# Fitting a nanobody to a Sel1 repeat protein

How does a binder cover exposed hydrophobic side chains while accommodating the charges scattered among them? That is the problem posed by this largely helical site on a Sel1 repeat family protein from a Nitrosomonadaceae bacterium. All structures and binding effects here are computed, and none is measured.

Target sequence: MNNESDDFIDDLKYALDAWIREDYKTAYKVLLPLAEQEDTGAQFLIGLMYSSGLGVSQDIKTAFKWFRLAADQGDPDAQYVLGVSYDWGETVPKGCLGEGVPKDYKEALKWYRLSAEQGFAEAQYNLGVLHYHGRGVLQDHEEAAKWWKLAAEQKLEIAQWNLEMMHENSLN

Starting nanobody: QVQLQESGGGLVQAGGSLRLSCVASGRTISSYIMVWFRQAPGKERKFVAAIWGGRTLYAESVKGRFTISRDNAKNTVHLQMNSLKPEDTAVYYCHSISYDTAEQYWGKGTQVTVSS

The two are predicted to dock like this:
Amino acid sequence: MNNESDDFIDDLKYALDAWIREDYKTAYKVLLPLAEQEDTGAQFLIGLMYSSGLGVSQDIKTAFKWFRLAADQGDPDAQYVLGVSYDWGETVPKGCLGEGVPKDYKEALKWYRLSAEQGFAEAQYNLGVLHYHGRGVLQDHEEAAKWWKLAAEQKLEIAQWNLEMMHENSLN
Amino acid sequence: QVQLQESGGGLVQAGGSLRLSCVASGRTISSYIMVWFRQAPGKERKFVAAIWGGRTLYAESVKGRFTISRDNAKNTVHLQMNSLKPEDTAVYYCHSISYDTAEQYWGKGTQVTVSS
């Protein structure tokens, strides 16, 4: 009798359990059909496997394709990852997220905004950085502060530090 | 580095409720896959629930009774456990997987005991 039959019949649950046991080959084998059936969780996890070389050889370009599929379906984690990819672009070292993707602040803004609007703290922070410096958008310190406040409310310390620096500069 | 600390376990009568918390320190949990596992004495660890982004995932044995949630402002993941059964007795572990490195972190566990 299989003690796990009622807890492991969901392929995504099974894949995540295999992943945590570091059985990445099994995780990949189970996840791939789910990702091909457009499950966004599976698409994100497969993307993470390719970006980190888990169960497959590291392949940042393949990871980006999977993240793009999940992001197109509204997954905020994948949208954040796409934002980072376009924010840094081909200027990143080989083997890093963004390799082979043209740097494009307008695309980065688009993806960060979609993720930030869903409450993703790191996306809120990076969106603020782009507004603060006028990257792909007209410089707007008030918009930057708005996003940094939301990220700081989620305990992202760098956002709080930037807000404090802005307030010190405005008093001078 | 993420450090995970569970709390909220204890002794409860069958049919009762408990709310577990897992407080993370070091980094924000918004860029992690957060998971609850449980392990009964002499048995293998079993998946309970996971959350990442807006997605939640539950073991079939706990669907409708347990709810995983995330409070990013407190850097905390919760497991609300209702309609508890003696079969839910276990040590409950919080677990995380980093989005950027895929590194895994475990908490020390919190005991839940459900008496009939």

Numbering runs sequentially along each chain, without an antibody scheme. Every substitution is in the binder, and each variant is compared with the incumbent, the best design so far.

## CDR1

What is the net effect on binding of I33->V?

Result: A predicted loss. Binder I33 only grazes target L45, yet removing one methyl group leaves no reliable model of the complex. So faint a contact does not explain the loss.

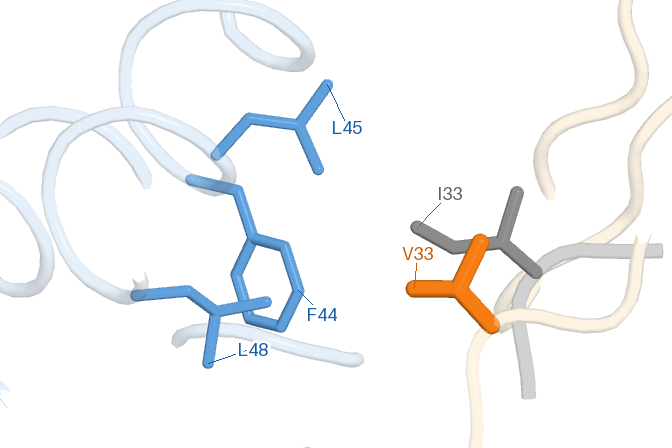
I33->V beside target F44, L45 and L48, with the old side chain gray, the new one orange and target residues blue. Here and below, any dashes link polar atoms that lie close in one sampled model; the text counts only contacts that most of the models share.

Does S31->Y improve, impair or maintain binding?

Result: It likely impairs it. The serine lightly touches target F120 and E122, and with tyrosine the binding arrangement becomes uncertain. The ring may be too bulky here.

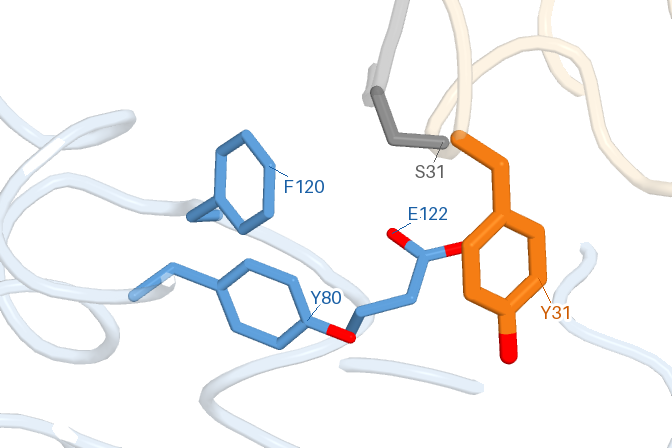
S31->Y beside target Y80, F120 and E122.

## CDR2 and its neighbouring loops

After R55->Y + Y58->Q + A59->D + Y99->M, how well does the nanobody bind?

Result: Probably less well. Binder R55 hydrogen-bonds to target T40, rests on G41 and forms a salt bridge with D75. In CDR3, Y99 lies against target F44, D77 and F120 and hydrogen-bonds to D77, while binder positions 58 and 59 meet target K13. The variant has no dependable pose, and no single substitution can be blamed.

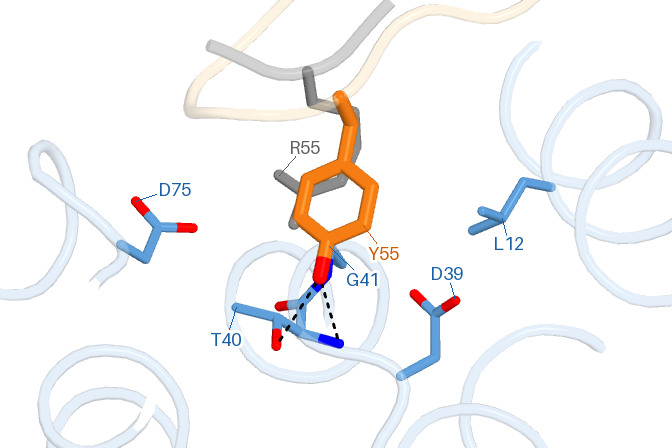
R55->Y beside target T40, G41 and D75.

What is the net effect of R55->L alone?

Result: A predicted loss in binding. Leucine can supply neither the hydrogen bond to target T40 nor the charge for D75, which may be why no convincing complex emerges.

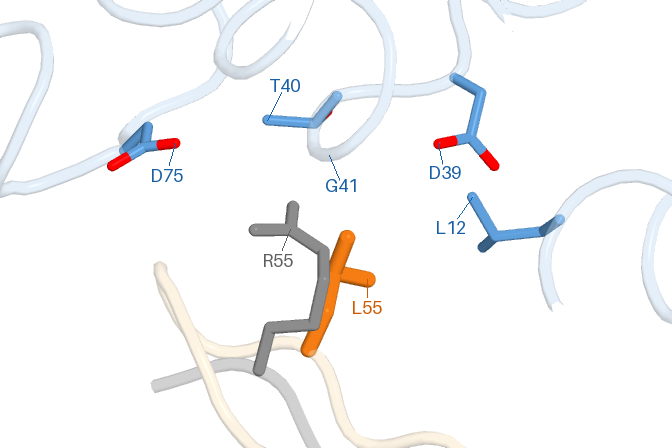
R55->L beside target L12, T40 and D75.

Does reversing the charge with R55->E help or hurt binding?

Result: It likely hurts. The pose becomes uncertain, plausibly because glutamate would repel target D75, which arginine attracts.

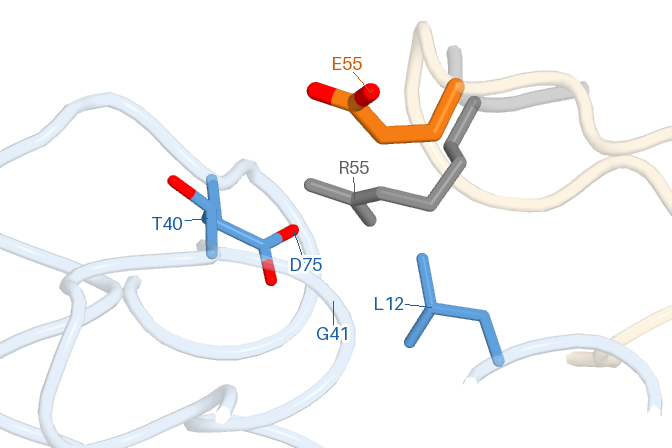
R55->E beside target T40, G41 and D75.

How well does T28->I + W52->Y + L57->N + A59->Y bind?

Result: Probably less well than the incumbent. Binder W52 covers target G41, F44 and L45, and binder L57 meets target L12; the other two positions make only glancing contact. More polar residues may suit this hydrophobic patch poorly, but without a trustworthy pose or separate tests the cause stays open.

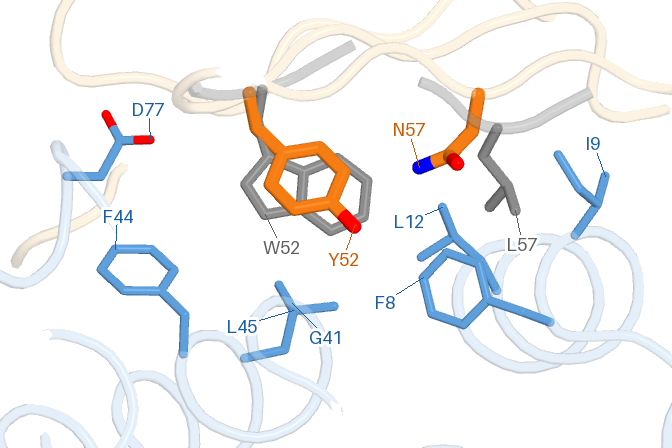
W52->Y + L57->N beside target L12, G41, F44 and L45.

What does A102->G, in CDR3, do to binding overall?

Result: A loss is predicted. Alanine brushes target W19, S52 and L54, and with glycine the nanobody cannot be placed confidently. Added loop flexibility may matter more than those light contacts.

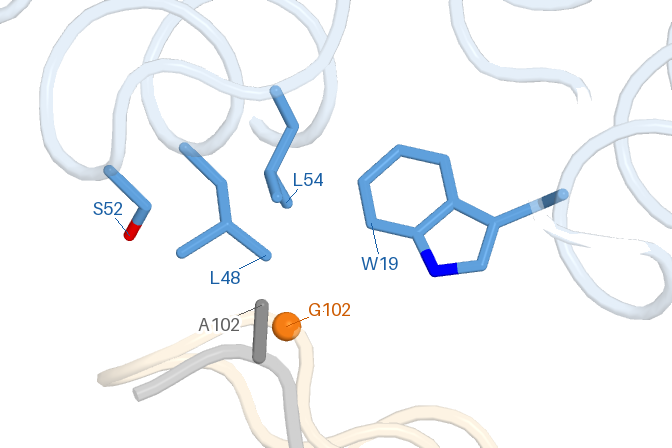
A102->G beside target W19, L48, S52 and L54.

Does S31->T + Y58->T + S98->P + Y99->E improve, impair or maintain binding?

Result: It likely impairs it. Glutamate replaces the ring lying against target F44 and F120 and would bring negative charge toward D77. Proline may also distort CDR3 near target L48. No reliable pose emerges, and the four effects cannot be separated.

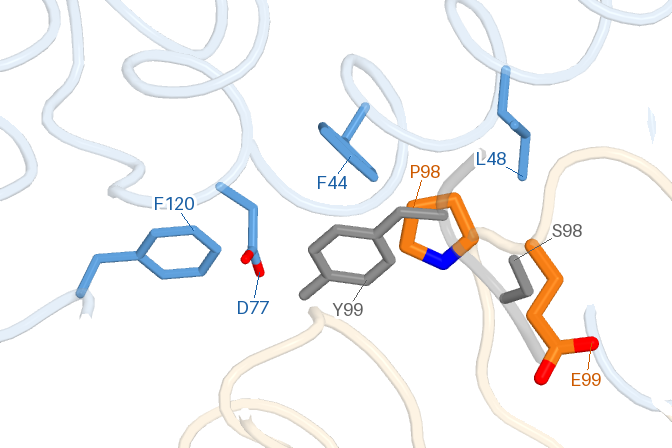
Y99->E + S98->P beside target F44, L48, D77 and F120.

After R55->S, how well does the nanobody bind?

Result: Probably less well. Serine is uncharged and presumably too short to reproduce arginine's contacts with target T40 and D75. The complex is left uncertain, and the starting design remains the incumbent.

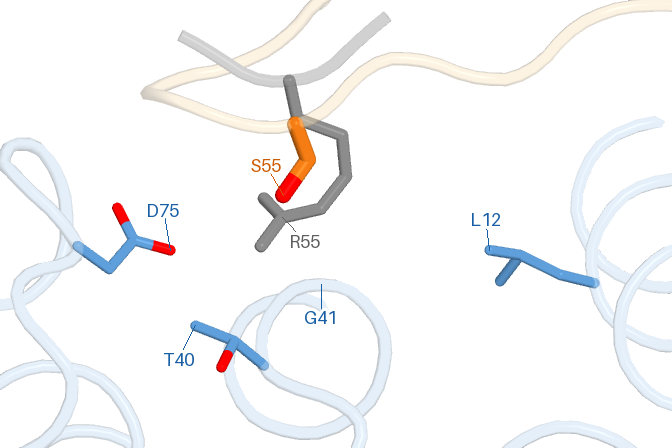
R55->S beside target T40, G41 and D75.

What is the net effect of G54->L?

Result: A predicted gain in binding, making this the incumbent. Neither glycine nor leucine holds a steady target contact at this stage, so the contacts do not explain it. Replacing glycine may restrain CDR2.

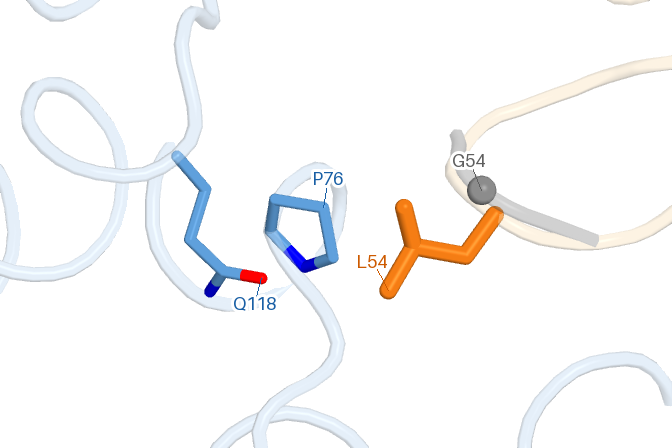
G54->L beside target P76 and Q118.

Does S31->T + R55->Y + Y58->A + A59->S strengthen or weaken binding?

Result: It likely weakens it. In the incumbent, S31 hydrogen-bonds to target E122, whereas threonine only rests against target F120 and E122. Tyrosine at binder position 55 meets target L12 and G41 but loses the bond to T40. Extra packing appears elsewhere too, though perhaps not enough to repay the lost hydrogen bonds.

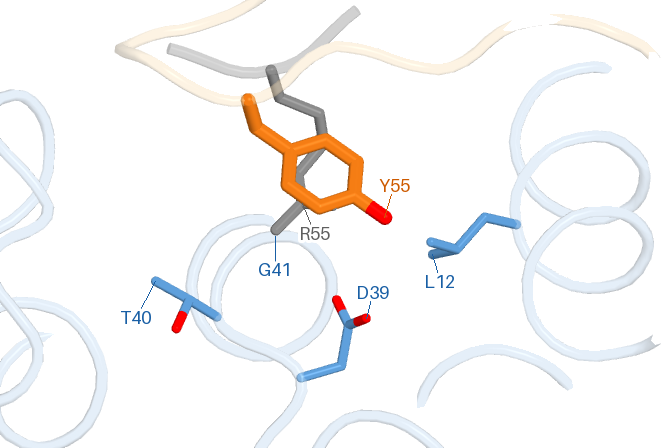
R55->Y beside target L12, D39, T40 and G41.

How well does the nanobody bind with R55->N?

Result: Probably far less well. Arginine here bonds to target T40 and lies on G41, while asparagine yields no credible pose. This incumbent lacks the salt bridge to target D75, suggesting that arginine's reach matters as well as its charge.

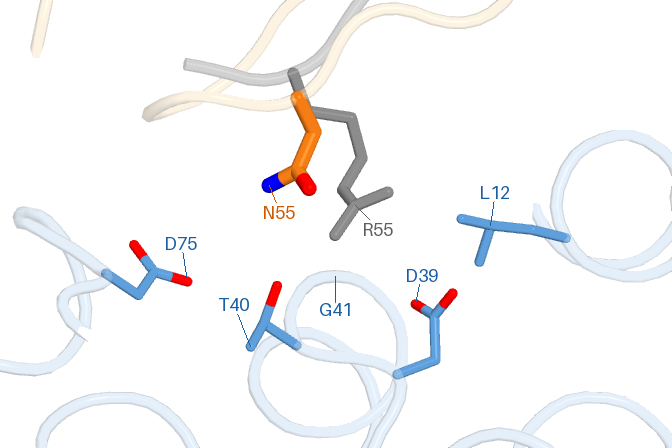
R55->N beside target D39, T40, G41 and D75.

What is the net effect of S30->T + W52->F + A59->D + D100->L?

Result: A predicted gain in binding, and all four are carried forward. Binder T30 keeps the hydrogen bond to target E122, and the smaller ring at 52 shifts from target G41, F44 and L45 to L12. Binder D59 turns a faint contact with target K13 into a salt bridge. Binder L100 settles against target Y80, where aspartate only skims S52, and binder A102 gains target L48. The charge pair and added hydrophobic contact are plausible contributors, but neither is tested alone.

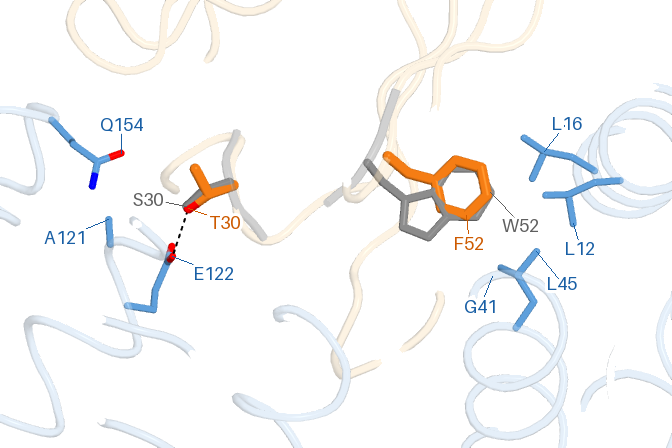
W52->F + S30->T beside target L12, G41, L45 and E122.

## The flanks of CDR2

Does L57->G improve, impair or maintain binding?

Result: It likely impairs it greatly. Leucine nestles against target I9, L12 and K13, and glycine keeps none of this. Binder H95 and I97 also lose target I20, while binder R55 switches from target D39 to D75. The leucine seems to help seat the wider interface.

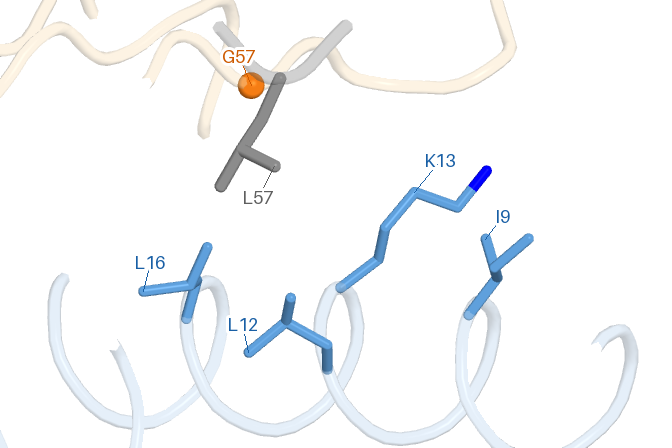
L57->G beside target I9, L12, K13 and L16.

After A50->T, how well does the nanobody bind?

Result: Probably much less well. Threonine presses against target L16, which alanine scarcely reaches, but the backbone hydrogen bond from binder T101 to target S52 disappears. A branched, polar side chain may crowd this spot.

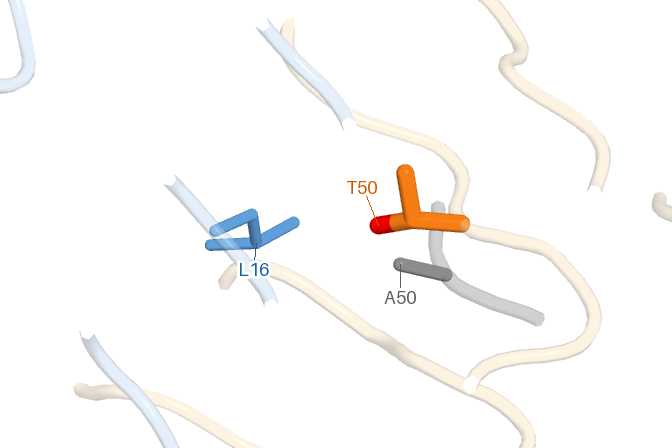
A50->T beside target L16.

## CDR3

What is the net effect of Y99->V?

Result: A large predicted gain in binding, giving a new incumbent. Valine keeps contact with target F44 and D77, trades F120 for Y80 and gives up the hydrogen bond to D77. Binder Q104 also loses its bond to target Y24. In return, binder T28 meets target A121, binder T30 bonds to that residue's backbone, and binder F52 reaches target G41. A compact nonpolar residue may let the loops sit closer; methionine and glutamate, tried only in combinations, offer no clean comparison.

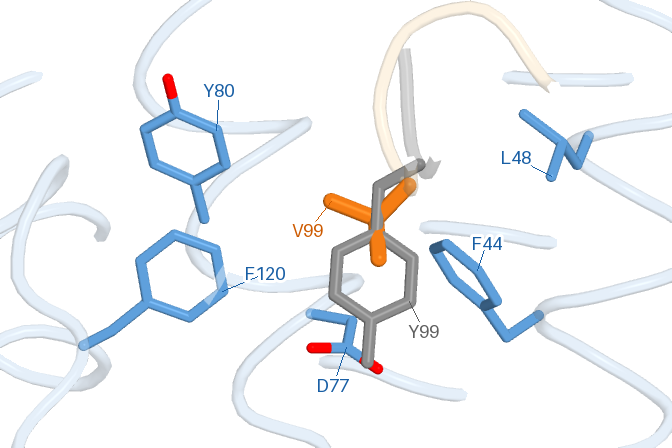
Y99->V beside target F44, D77, Y80 and F120.

## The whole interface

The best design carries S30->T + W52->F + G54->L + A59->D + Y99->V + D100->L and is predicted to bind far better than the start, with a confidently modelled interface.

Final sequence: QVQLQESGGGLVQAGGSLRLSCVASGRTITSYIMVWFRQAPGKERKFVAAIFGLRTLYDESVKGRFTISRDNAKNTVHLQMNSLKPEDTAVYYCHSISVLTAEQYWGKGTQVTVSS

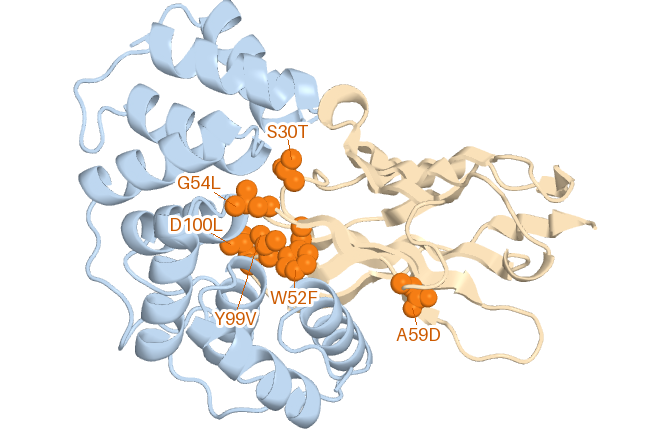
The final complex, with the target pale blue, the binder pale orange and side chains that differ from the start as orange spheres.

So what does this target want? The predictions favor well-fitted hydrophobic side chains: binder L57 against target L12 and K13, and compact V99 against target F44 and Y80. Binder V35, F37, H95, I97 and W106 surround target I20, although none is varied. Leucine is favored at binder position 54, which in the final model touches target D75 and P76.

Among polar residues, the predictions favor arginine at 55, finally paired with target D39. Binder T30 and D59 add a hydrogen bond and a salt bridge, but are supported only as a group with hydrophobic F52 and L100.

The predictions argue against replacing binder R55, trimming I33, L57 or A102, and enlarging S31 to tyrosine or A50 to threonine.